# Fitting a minibinder to a SnoaL-like domain

How can a small helical protein match a surface that mixes greasy side chains, charged groups and loops containing glycine and proline? Water must be displaced without leaving polar atoms short of partners. That is the problem posed by this site on our target, a SnoaL-like domain-containing protein.

Target sequence: MDTKTLIATYFEAFNAGQTDRMLDLLHDEVEHHVNEGQIRKGKDLFARFNAHMTECYRENLTDMVIFANEAGDRAAAEFVVNGTYLSTDEGLPPANGQTYRLPAGSFFTIRDGKISRVTTYYNLADWMRQVAG

Starting minibinder, 71 residues: MSRAELEREKRRLEDLIRRLKPQIRRAERMIARAKKEGKDYTFLSIVLAIMKEILAEARQELAEVRAQLGQ

Computed backbone of the complex, before any changes:
């Protein structure tokens, strides 16, 4: 309902591993703009991406600050990803239980009381240097 | 940097180089396969470029460490 509360609830669900709660907050036509990746449309692709991430990584988001514009149709979040690299994500350096700490930001659009775009940015090279070795 | 610290850094860099090479080759094969199958390989190309940068940096650092050890 309130945009900041919507975004806070989305991240709470992420940290709790509650994918169904996250999906309920998304618009049916949600766009997922993955860092350095293709834009994915719809809840099915969003869910598949989250399942893959959960297979390879365990992540907890901290130091969260949420912003929204006056109209409530745009939001941003600044946070830190605290993660463990559990299973090799194909094409990336091998997983060996490495931990990492990664500053990140996400940007959102809201339509009809639902999140209609999630864009996430982080420094991929920084992450790769942390997990490579 | 002490000699003990240099020897630890040398071993770290040697191990890193040894581990990166097969991962670079794997990424290259995955990209080649994606091209043949008409699949997108943009993300993997970025990953490959970063691994090559890490490898080049590791080789440069190893040469510097070896020079400080008199090797």
């Amino acid at each position: 309902m309130d945009t900041k509360t919507l975004i806070a609830t989305y991240f709470e669900a992420f940290n709790a591993g509650q994918t169904d709660r996250m999906l309920d907050l998304l618009h049916d036509e949600v766009e997922h703009h993955v860092n350095e990746g293709q834009i994915r449309k719809g809840k099915d692709l969003f869910a598949r991406f989250n399942a893959h991430m959960t297979e390879c990584y365990r992540e907890n988001l901290t130091d969260m600050v949420i912003f929204a514009n006056e109209a409530g149709d745009r939001a941003a979040a600044e946070f830190v990803v605290n993660g463990t690299y559990l299973s090799t994500d194909e094409g990336l350096p091998p997983a060996n239980g490495q931990t990492y700490r990664l500053p990140a930001g996400s940007f959102f659009t809201i339509r009809d009381g639902k999140i209609s775009r999630v864009t996430t940015y982080y420094n991929l090279a920084d992450w790769m240097r942390q997990v490579a070795g | 940097m002490s000699r003990a610290e240099l020897e630890r850094e040398k071993r770290r860099l040697e191990d890193l180089i040894r581990r990166l090479k097969p991962q670079i080759r794997r990424a290259e094969r995955m990209i080649a396969r994606a091209k043949k199958e008409g699949k997108d390989y943009t993300f993997l190309s970025i990953v490959l470029a970063i691994m090559k940068e890490i490898l080049a940096e590791a080789r440069q650092e190893l040469a510097e460490v070896r020079a400080q050890l008199g090797q």

All structures and outcomes here come from computation, with nothing measured experimentally. Each mutant is made from and compared with the template, the best design so far. Edits are always in the binder, and target residues are identified as such.

## 1. D40N/F43L/I54T

Problem: Binder D40 grazes target Q38, F43 rests on target E36 and L92, and I54 lies against target M128 and R129. What does D40N/F43L/I54T do?

Solution: The modelled interaction gets much weaker, and no reliable pose emerges. Shrinking two hydrophobic side chains may cost too much packing, but no single edit can be blamed.

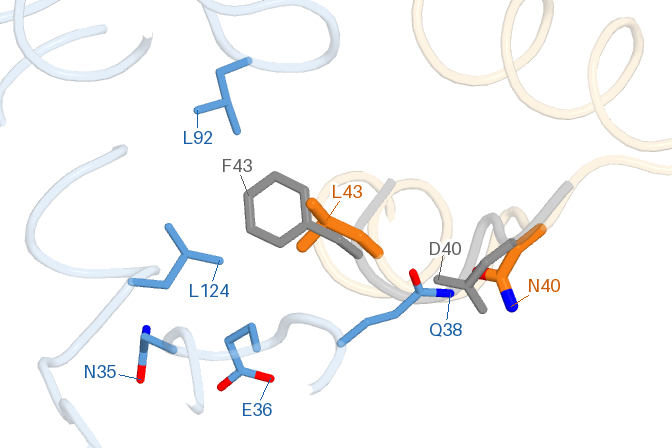
F43L and D40N near target E36, Q38 and L92, with old side chains gray, new ones orange and target residues blue. Throughout, dashed lines are the polar contacts of just the one model drawn; the text follows the consensus of the predictions, so the two can differ.

## 2. R12E

Problem: R12, on the binder's first helix, only brushes target G133. Does reversing its charge with R12E matter?

Solution: The prediction hardly moves, and the template stays. E12 finds no lasting contact, suggesting that charge counts for little at this edge.

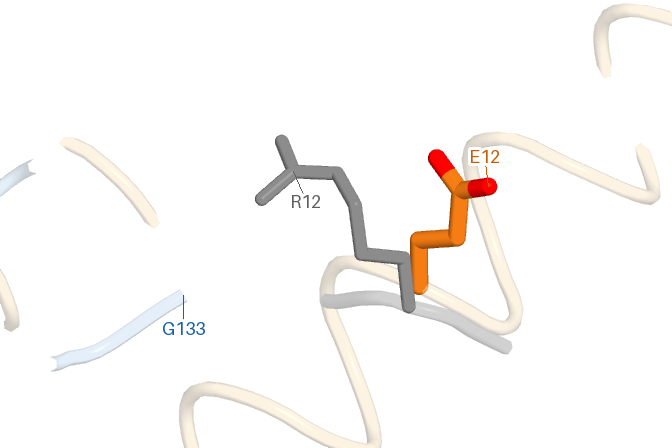
R12E beside target G133.

## 3. F43Y

Problem: F43, on the binder's second helix, meets target E36 and L92. What if F43Y adds a hydroxyl?

Solution: The mutant comes out about level in the prediction and is not adopted. Y43 touches the same partners, so the shared ring probably does the work.

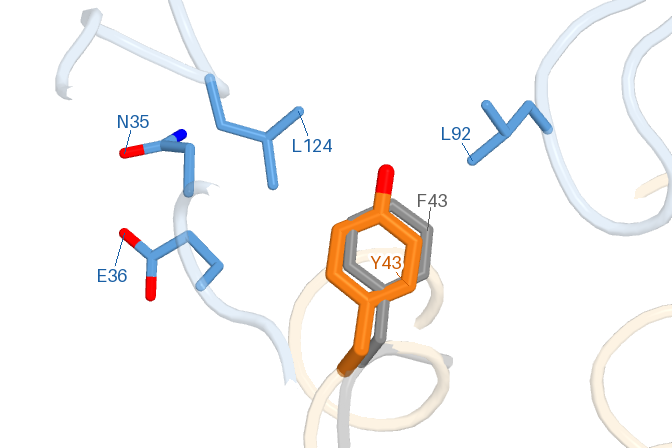
F43Y among target N35, E36, L92 and L124.

## 4. I46W

Problem: Binder I46 leans on target E36. How does the bulkier I46W fare?

Solution: By the model, it is less likely to bind. W46 scarcely reaches target E36, perhaps because its rigid ring cannot settle where isoleucine sits.

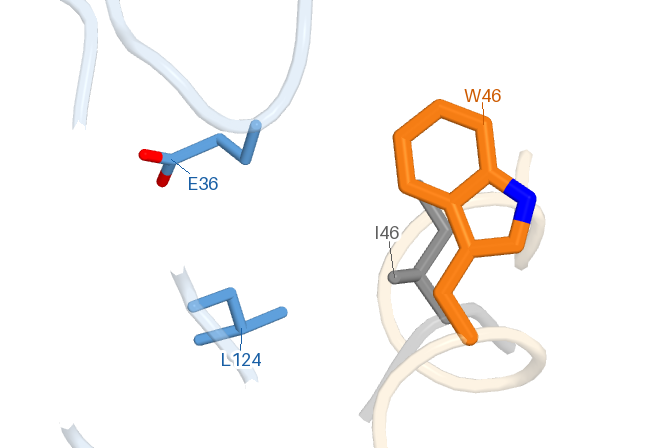
I46W with target E36 and L124.

## 5. S45A

Problem: Binder S45 has no regular partner on the target. What comes of S45A, which introduces a good helix former?

Solution: Predicted binding is essentially unchanged, and serine stays. A45 also makes no sustained contact, which likely explains the indifference.

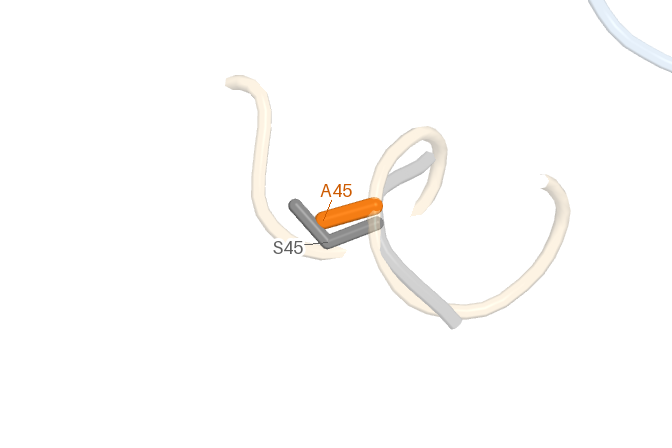
S45A, with no target residue near enough to draw.

## 6. R19K/Q23N/I50A

Problem: Binder R19 hydrogen-bonds to the backbone of target A132, Q23 touches target P94, and I50 sits against target L124, A125 and M128. What follows from R19K/Q23N/I50A?

Solution: This mutant falls far behind in the prediction. There is no dependable pose to inspect, though shortening three contacting side chains plausibly leaves gaps.

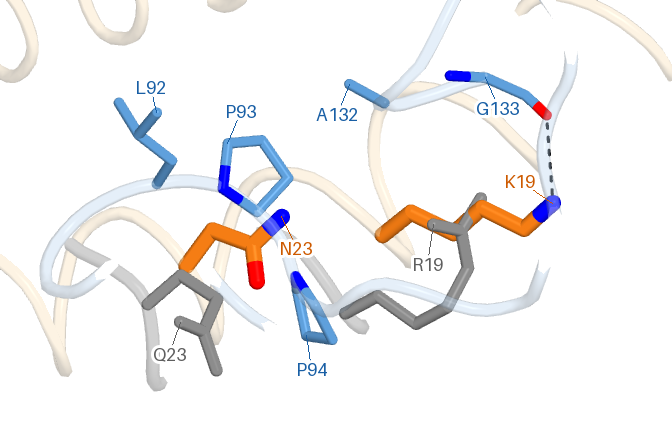
Q23N and R19K near target P94, A132 and G133.

## 7. Q23W

Problem: Binder Q23 lies against target P94. What happens when Q23W puts a large aromatic group there?

Solution: The modelled interaction gets stronger, and Q23W enters the template. W23 spans target P93, P94 and A132. Aromatic faces pair well with proline rings, and the indole probably helps by bridging the target's loop and helix.

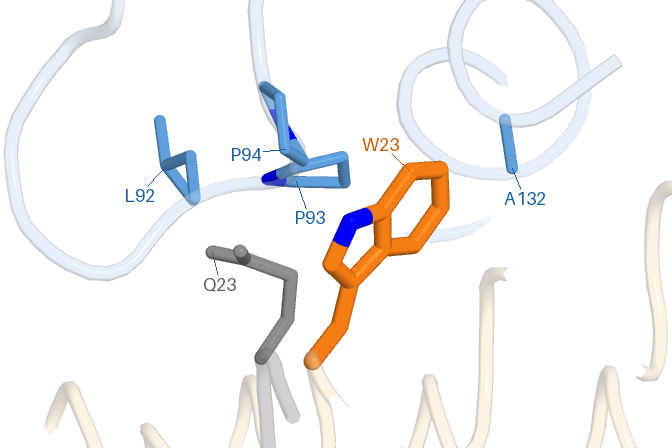
Q23W with target L92, P93, P94 and A132.

## 8. M30V/I50M

Problem: Binder M30 covers target E90 and G91, while I50 meets target L124, A125 and M128. Both stay hydrophobic in M30V/I50M, so what changes?

Solution: Binding becomes much less likely, by the model. V30 keeps both partners, but M50 loses target M128, even as binder M51 picks up target L92 and P93. Shape may matter beyond greasiness, although either edit could be responsible.

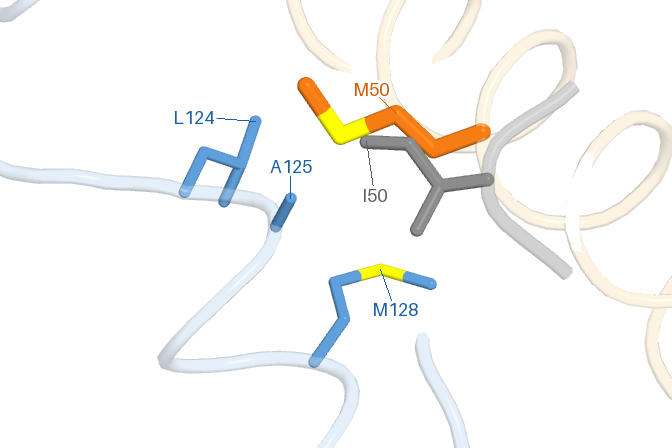
I50M against target L124, A125 and M128.

## 9. L16I/I50L/E53R

Problem: Binder L16 touches target A132, I50 covers target L124, A125 and M128, and E53 forms a salt bridge with target R129. Where does L16I/I50L/E53R land?

Solution: It lands far behind the template in the prediction. I16 shifts to target G133, L50 keeps the same partners, and R53 puts positive charge beside target R129. Repulsion is a plausible cause, though it is not tested alone.

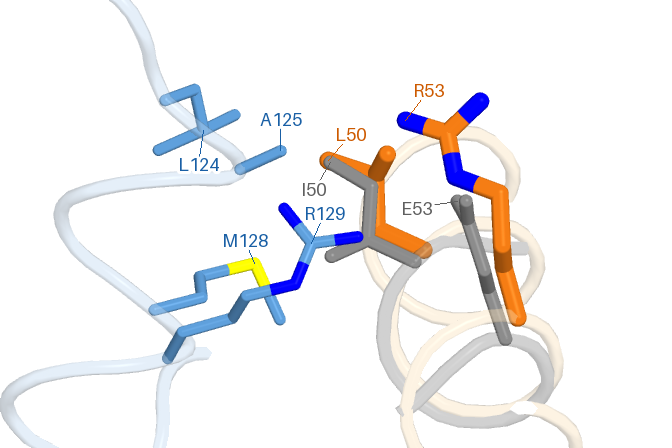
I50L and E53R facing target L124, A125, M128 and R129.

## 10. R12S/W23V

Problem: Binder R12 skims target G133, and W23 spans target P93, P94 and A132. What should we expect of R12S/W23V?

Solution: The modelled interaction weakens. S12 has no steady partner, and V23 retains only target P94. Since the earlier charge reversal at position 12 changes little, the missing ring is the likelier explanation.

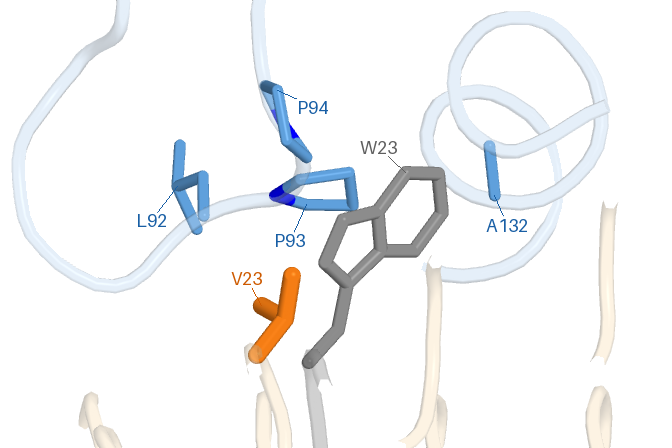
W23V beside target P93, P94 and A132.

## 11. R12E/I50V

Problem: Binder R12 lies at the fringe of target G133, and I50 contacts target L124, A125 and M128. How does R12E/I50V compare?

Solution: The model makes it less likely to bind. E12 holds no contact, and V50 no longer reaches target L124. With R12E neutral by itself, the loss probably comes from removing a single carbon at position 50.

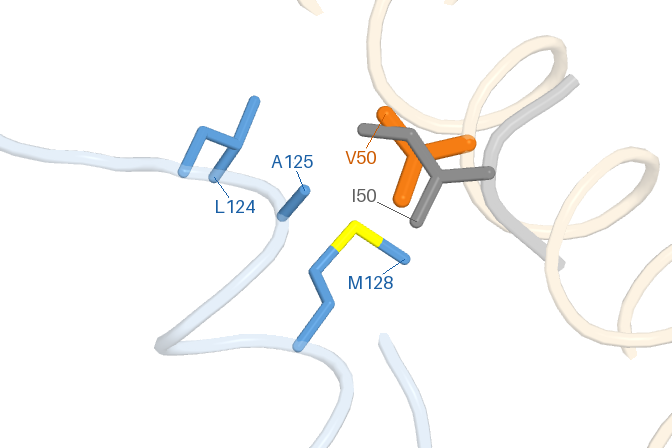
I50V with target L124, A125 and M128.

## 12. A27Q/E61K

Problem: Neither A27 nor E61 of the binder consistently touches the target. What does A27Q/E61K bring?

Solution: The modelled interaction gets much stronger, and both edits join the template. Q27 hydrogen-bonds to the backbone of target G91, while binder M51 gains target P93 and V47 loses target L92. The new bond may help, and K61, though without a steady contact, could alter the electrostatics. Their shares cannot be separated.

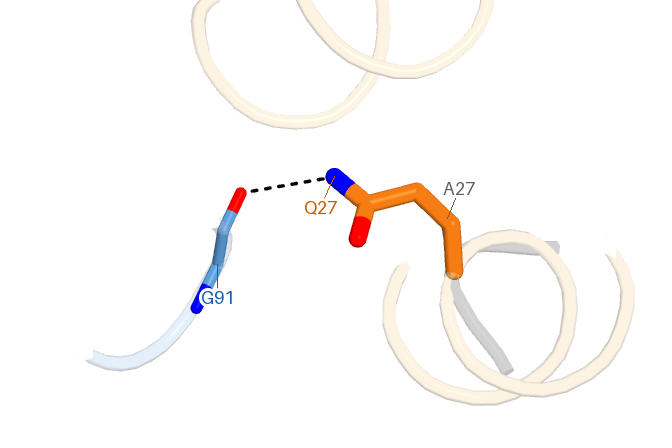
A27Q next to target G91.

## 13. Q27A/I54L

Problem: Binder Q27 bonds to the backbone of target G91, and I54 rests on target M128 and R129. What is the effect of Q27A/I54L?

Solution: The mutant comes out behind in the prediction. The backbone bond disappears, L54 loses target M128, and binder E53 gives up its salt bridge to target R129. Fresh packing by binder F43, I46 and V47 apparently cannot compensate.

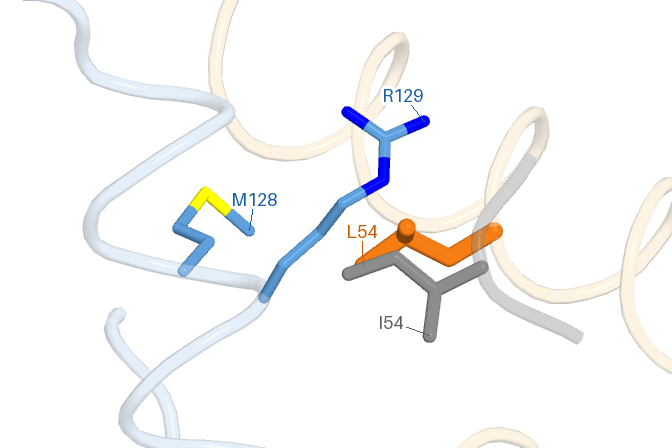
I54L alongside target M128 and R129.

## 14. F43A/I50F

Problem: Binder F43 meets target E36 and L92, and I50 meets target L124, A125 and M128. What if F43A/I50F relocates the aromatic ring?

Solution: Predicted binding is far weaker. A43 only grazes target E36, F50 keeps its position's partners, and binder M51 leaves target P93. A gap at 43, crowding at 50, or both could account for it.

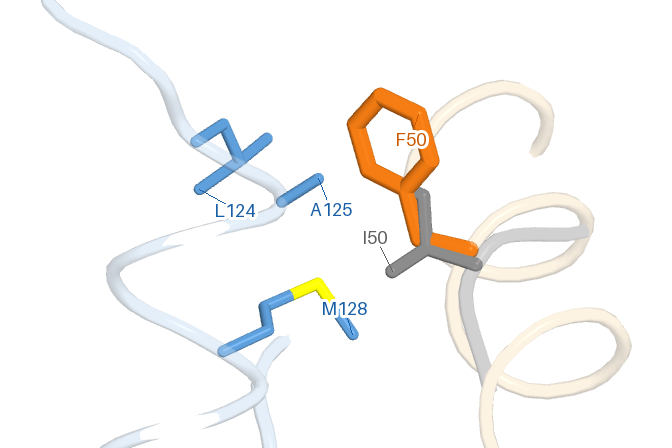
I50F near target L124, A125 and M128.

## 15. L16N/F43M

Problem: Binder L16 rests on target A132, and F43 on target E36 and L92. Which way does L16N/F43M go?

Solution: By the model, it is much less likely to bind. N16 bonds to the backbone of target A132, but binder R19 loses its own bond there. M43 lets go of target L92, and binder M51 of target P93. These losses seem to outweigh new contacts between binder W23 and target L92.

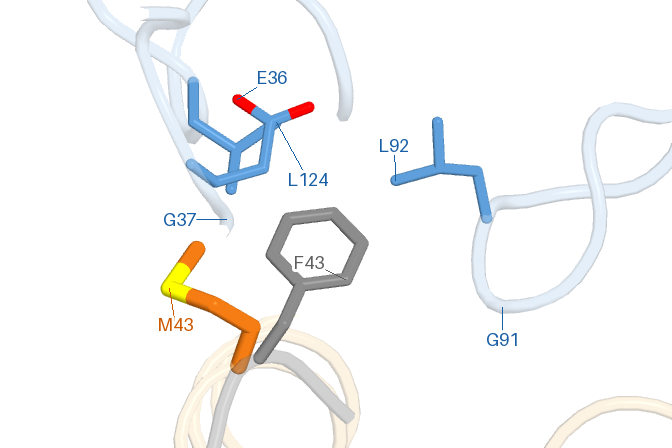
F43M among target E36, G91, L92 and L124.

## 16. L16Q/R19W/E57D

Problem: Binder L16 touches target A132, R19 bonds to that residue's backbone, and E57 pairs with target R129. What results from L16Q/R19W/E57D?

Solution: The modelled interaction gets weaker. Q16 takes over the backbone bond and W19 leans on target A132, but D57 hardly reaches target R129. Binder R12 also loses a bond that this template makes to target G133. Aspartate may be too short for the salt bridge, one of several possible costs.

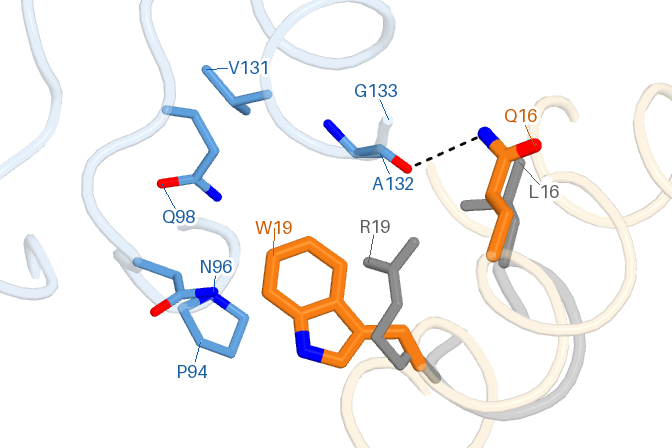
R19W and L16Q near target P94, V131, A132 and G133.

## 17. L16K/F43Y/V47R

Problem: Binder L16 contacts target A132, F43 target E36 and L92, and V47 target M128. How does L16K/F43Y/V47R perform?

Solution: It trails the template in the prediction despite many new contacts. R47 forms a salt bridge with target E36 and bonds to the backbone of target E90 and G91. K16 adds target G133, Y43 trades target L92 for Q38, and binder Q27 loses its bond to target G91. The contacts do not readily explain the result, though stripping water from new charges may be costly.

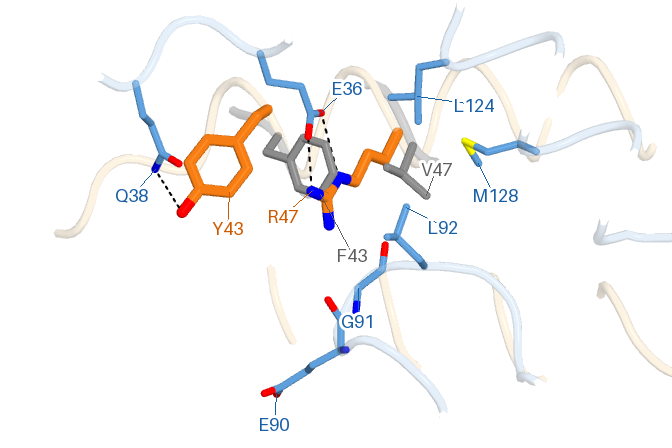
V47R and F43Y with target E36, Q38, E90, G91 and L92.

## 18. L16M/W23F

Problem: Binder L16 sits on target A132, and W23 on target P93, P94 and A132. What do the conservative edits L16M/W23F do?

Solution: The prediction puts this mutant far behind. M16 adds target G133, while F23 gains target L92 but loses A132. The smaller ring may fail to bridge loop and helix, although methionine could contribute too.

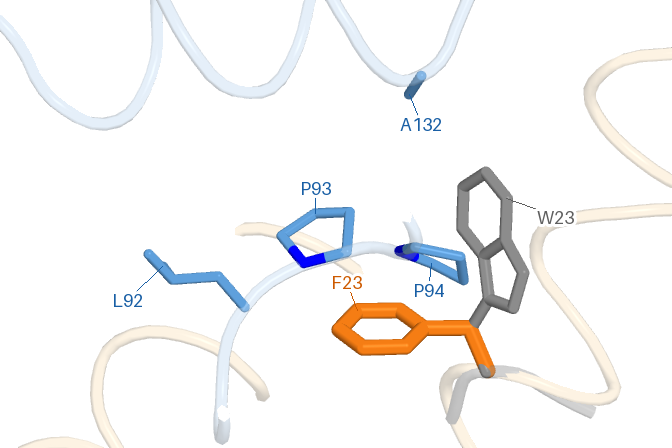
W23F against target L92, P93, P94 and A132.

## 19. P22I/F43Y/M51Y

Problem: Binder P22 has no stable target contact, F43 touches target E36 and L92, and M51 touches target P93. What does P22I/F43Y/M51Y yield?

Solution: It is more likely to bind, by the model, and all three edits are kept. Y51 bonds to the backbone of target G91 and lies against target P93 and M128, while binder Q27 exchanges its bond to that glycine for packing. Y43 meets target E36 and L124, and binder D40 bonds to target Q38. I22 stays out of contact, but replacing proline may steady the helix. That and the reach of Y51 are both plausible reasons, and neither is isolated.

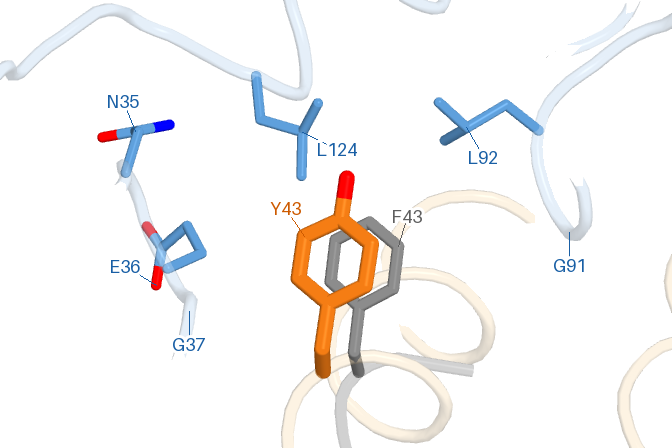
F43Y amid target N35, E36, L92 and L124.

## What this target wants

The best design carries P22I/Q23W/A27Q/F43Y/M51Y/E61K and comes out far ahead of the start in the prediction, with a confidently modelled interface.

Final sequence: MSRAELEREKRRLEDLIRRLKIWIRRQERMIARAKKEGKDYTYLSIVLAIYKEILAEARQKLAEVRAQLGQ

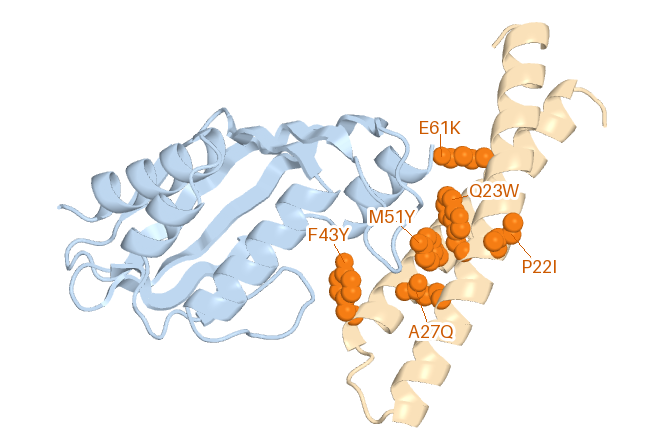
The whole final complex, with the target pale blue, the binder pale orange and side chains that differ from the start as orange spheres.

On the binder's first helix, the predictions favor tryptophan at 23, reaching from target P93 and P94 to A132. This is the only gain traced to a single edit. They also favor designs that offer a hydrogen bond to the backbone of target G91, through glutamine at 27 or tyrosine at 51, though each arrives with other edits. Binder L16 and R19 remain against target A132, and M30 against target E90 and G91.

On the second helix, the favored designs keep isoleucine at 50 and 54 against the target helix around M128. Every mutant altering position 50 falls behind, although none alters it alone. Position 43 accepts phenylalanine or tyrosine, 46 prefers isoleucine to tryptophan, and glutamate at 57 reaches target R129.

The predictions argue, mostly through combined edits, against shrinking the main hydrophobic side chains, placing positive charge beside target R129, and trading nonpolar residues at binder positions 16 and 47 for polar ones simply to gain hydrogen bonds.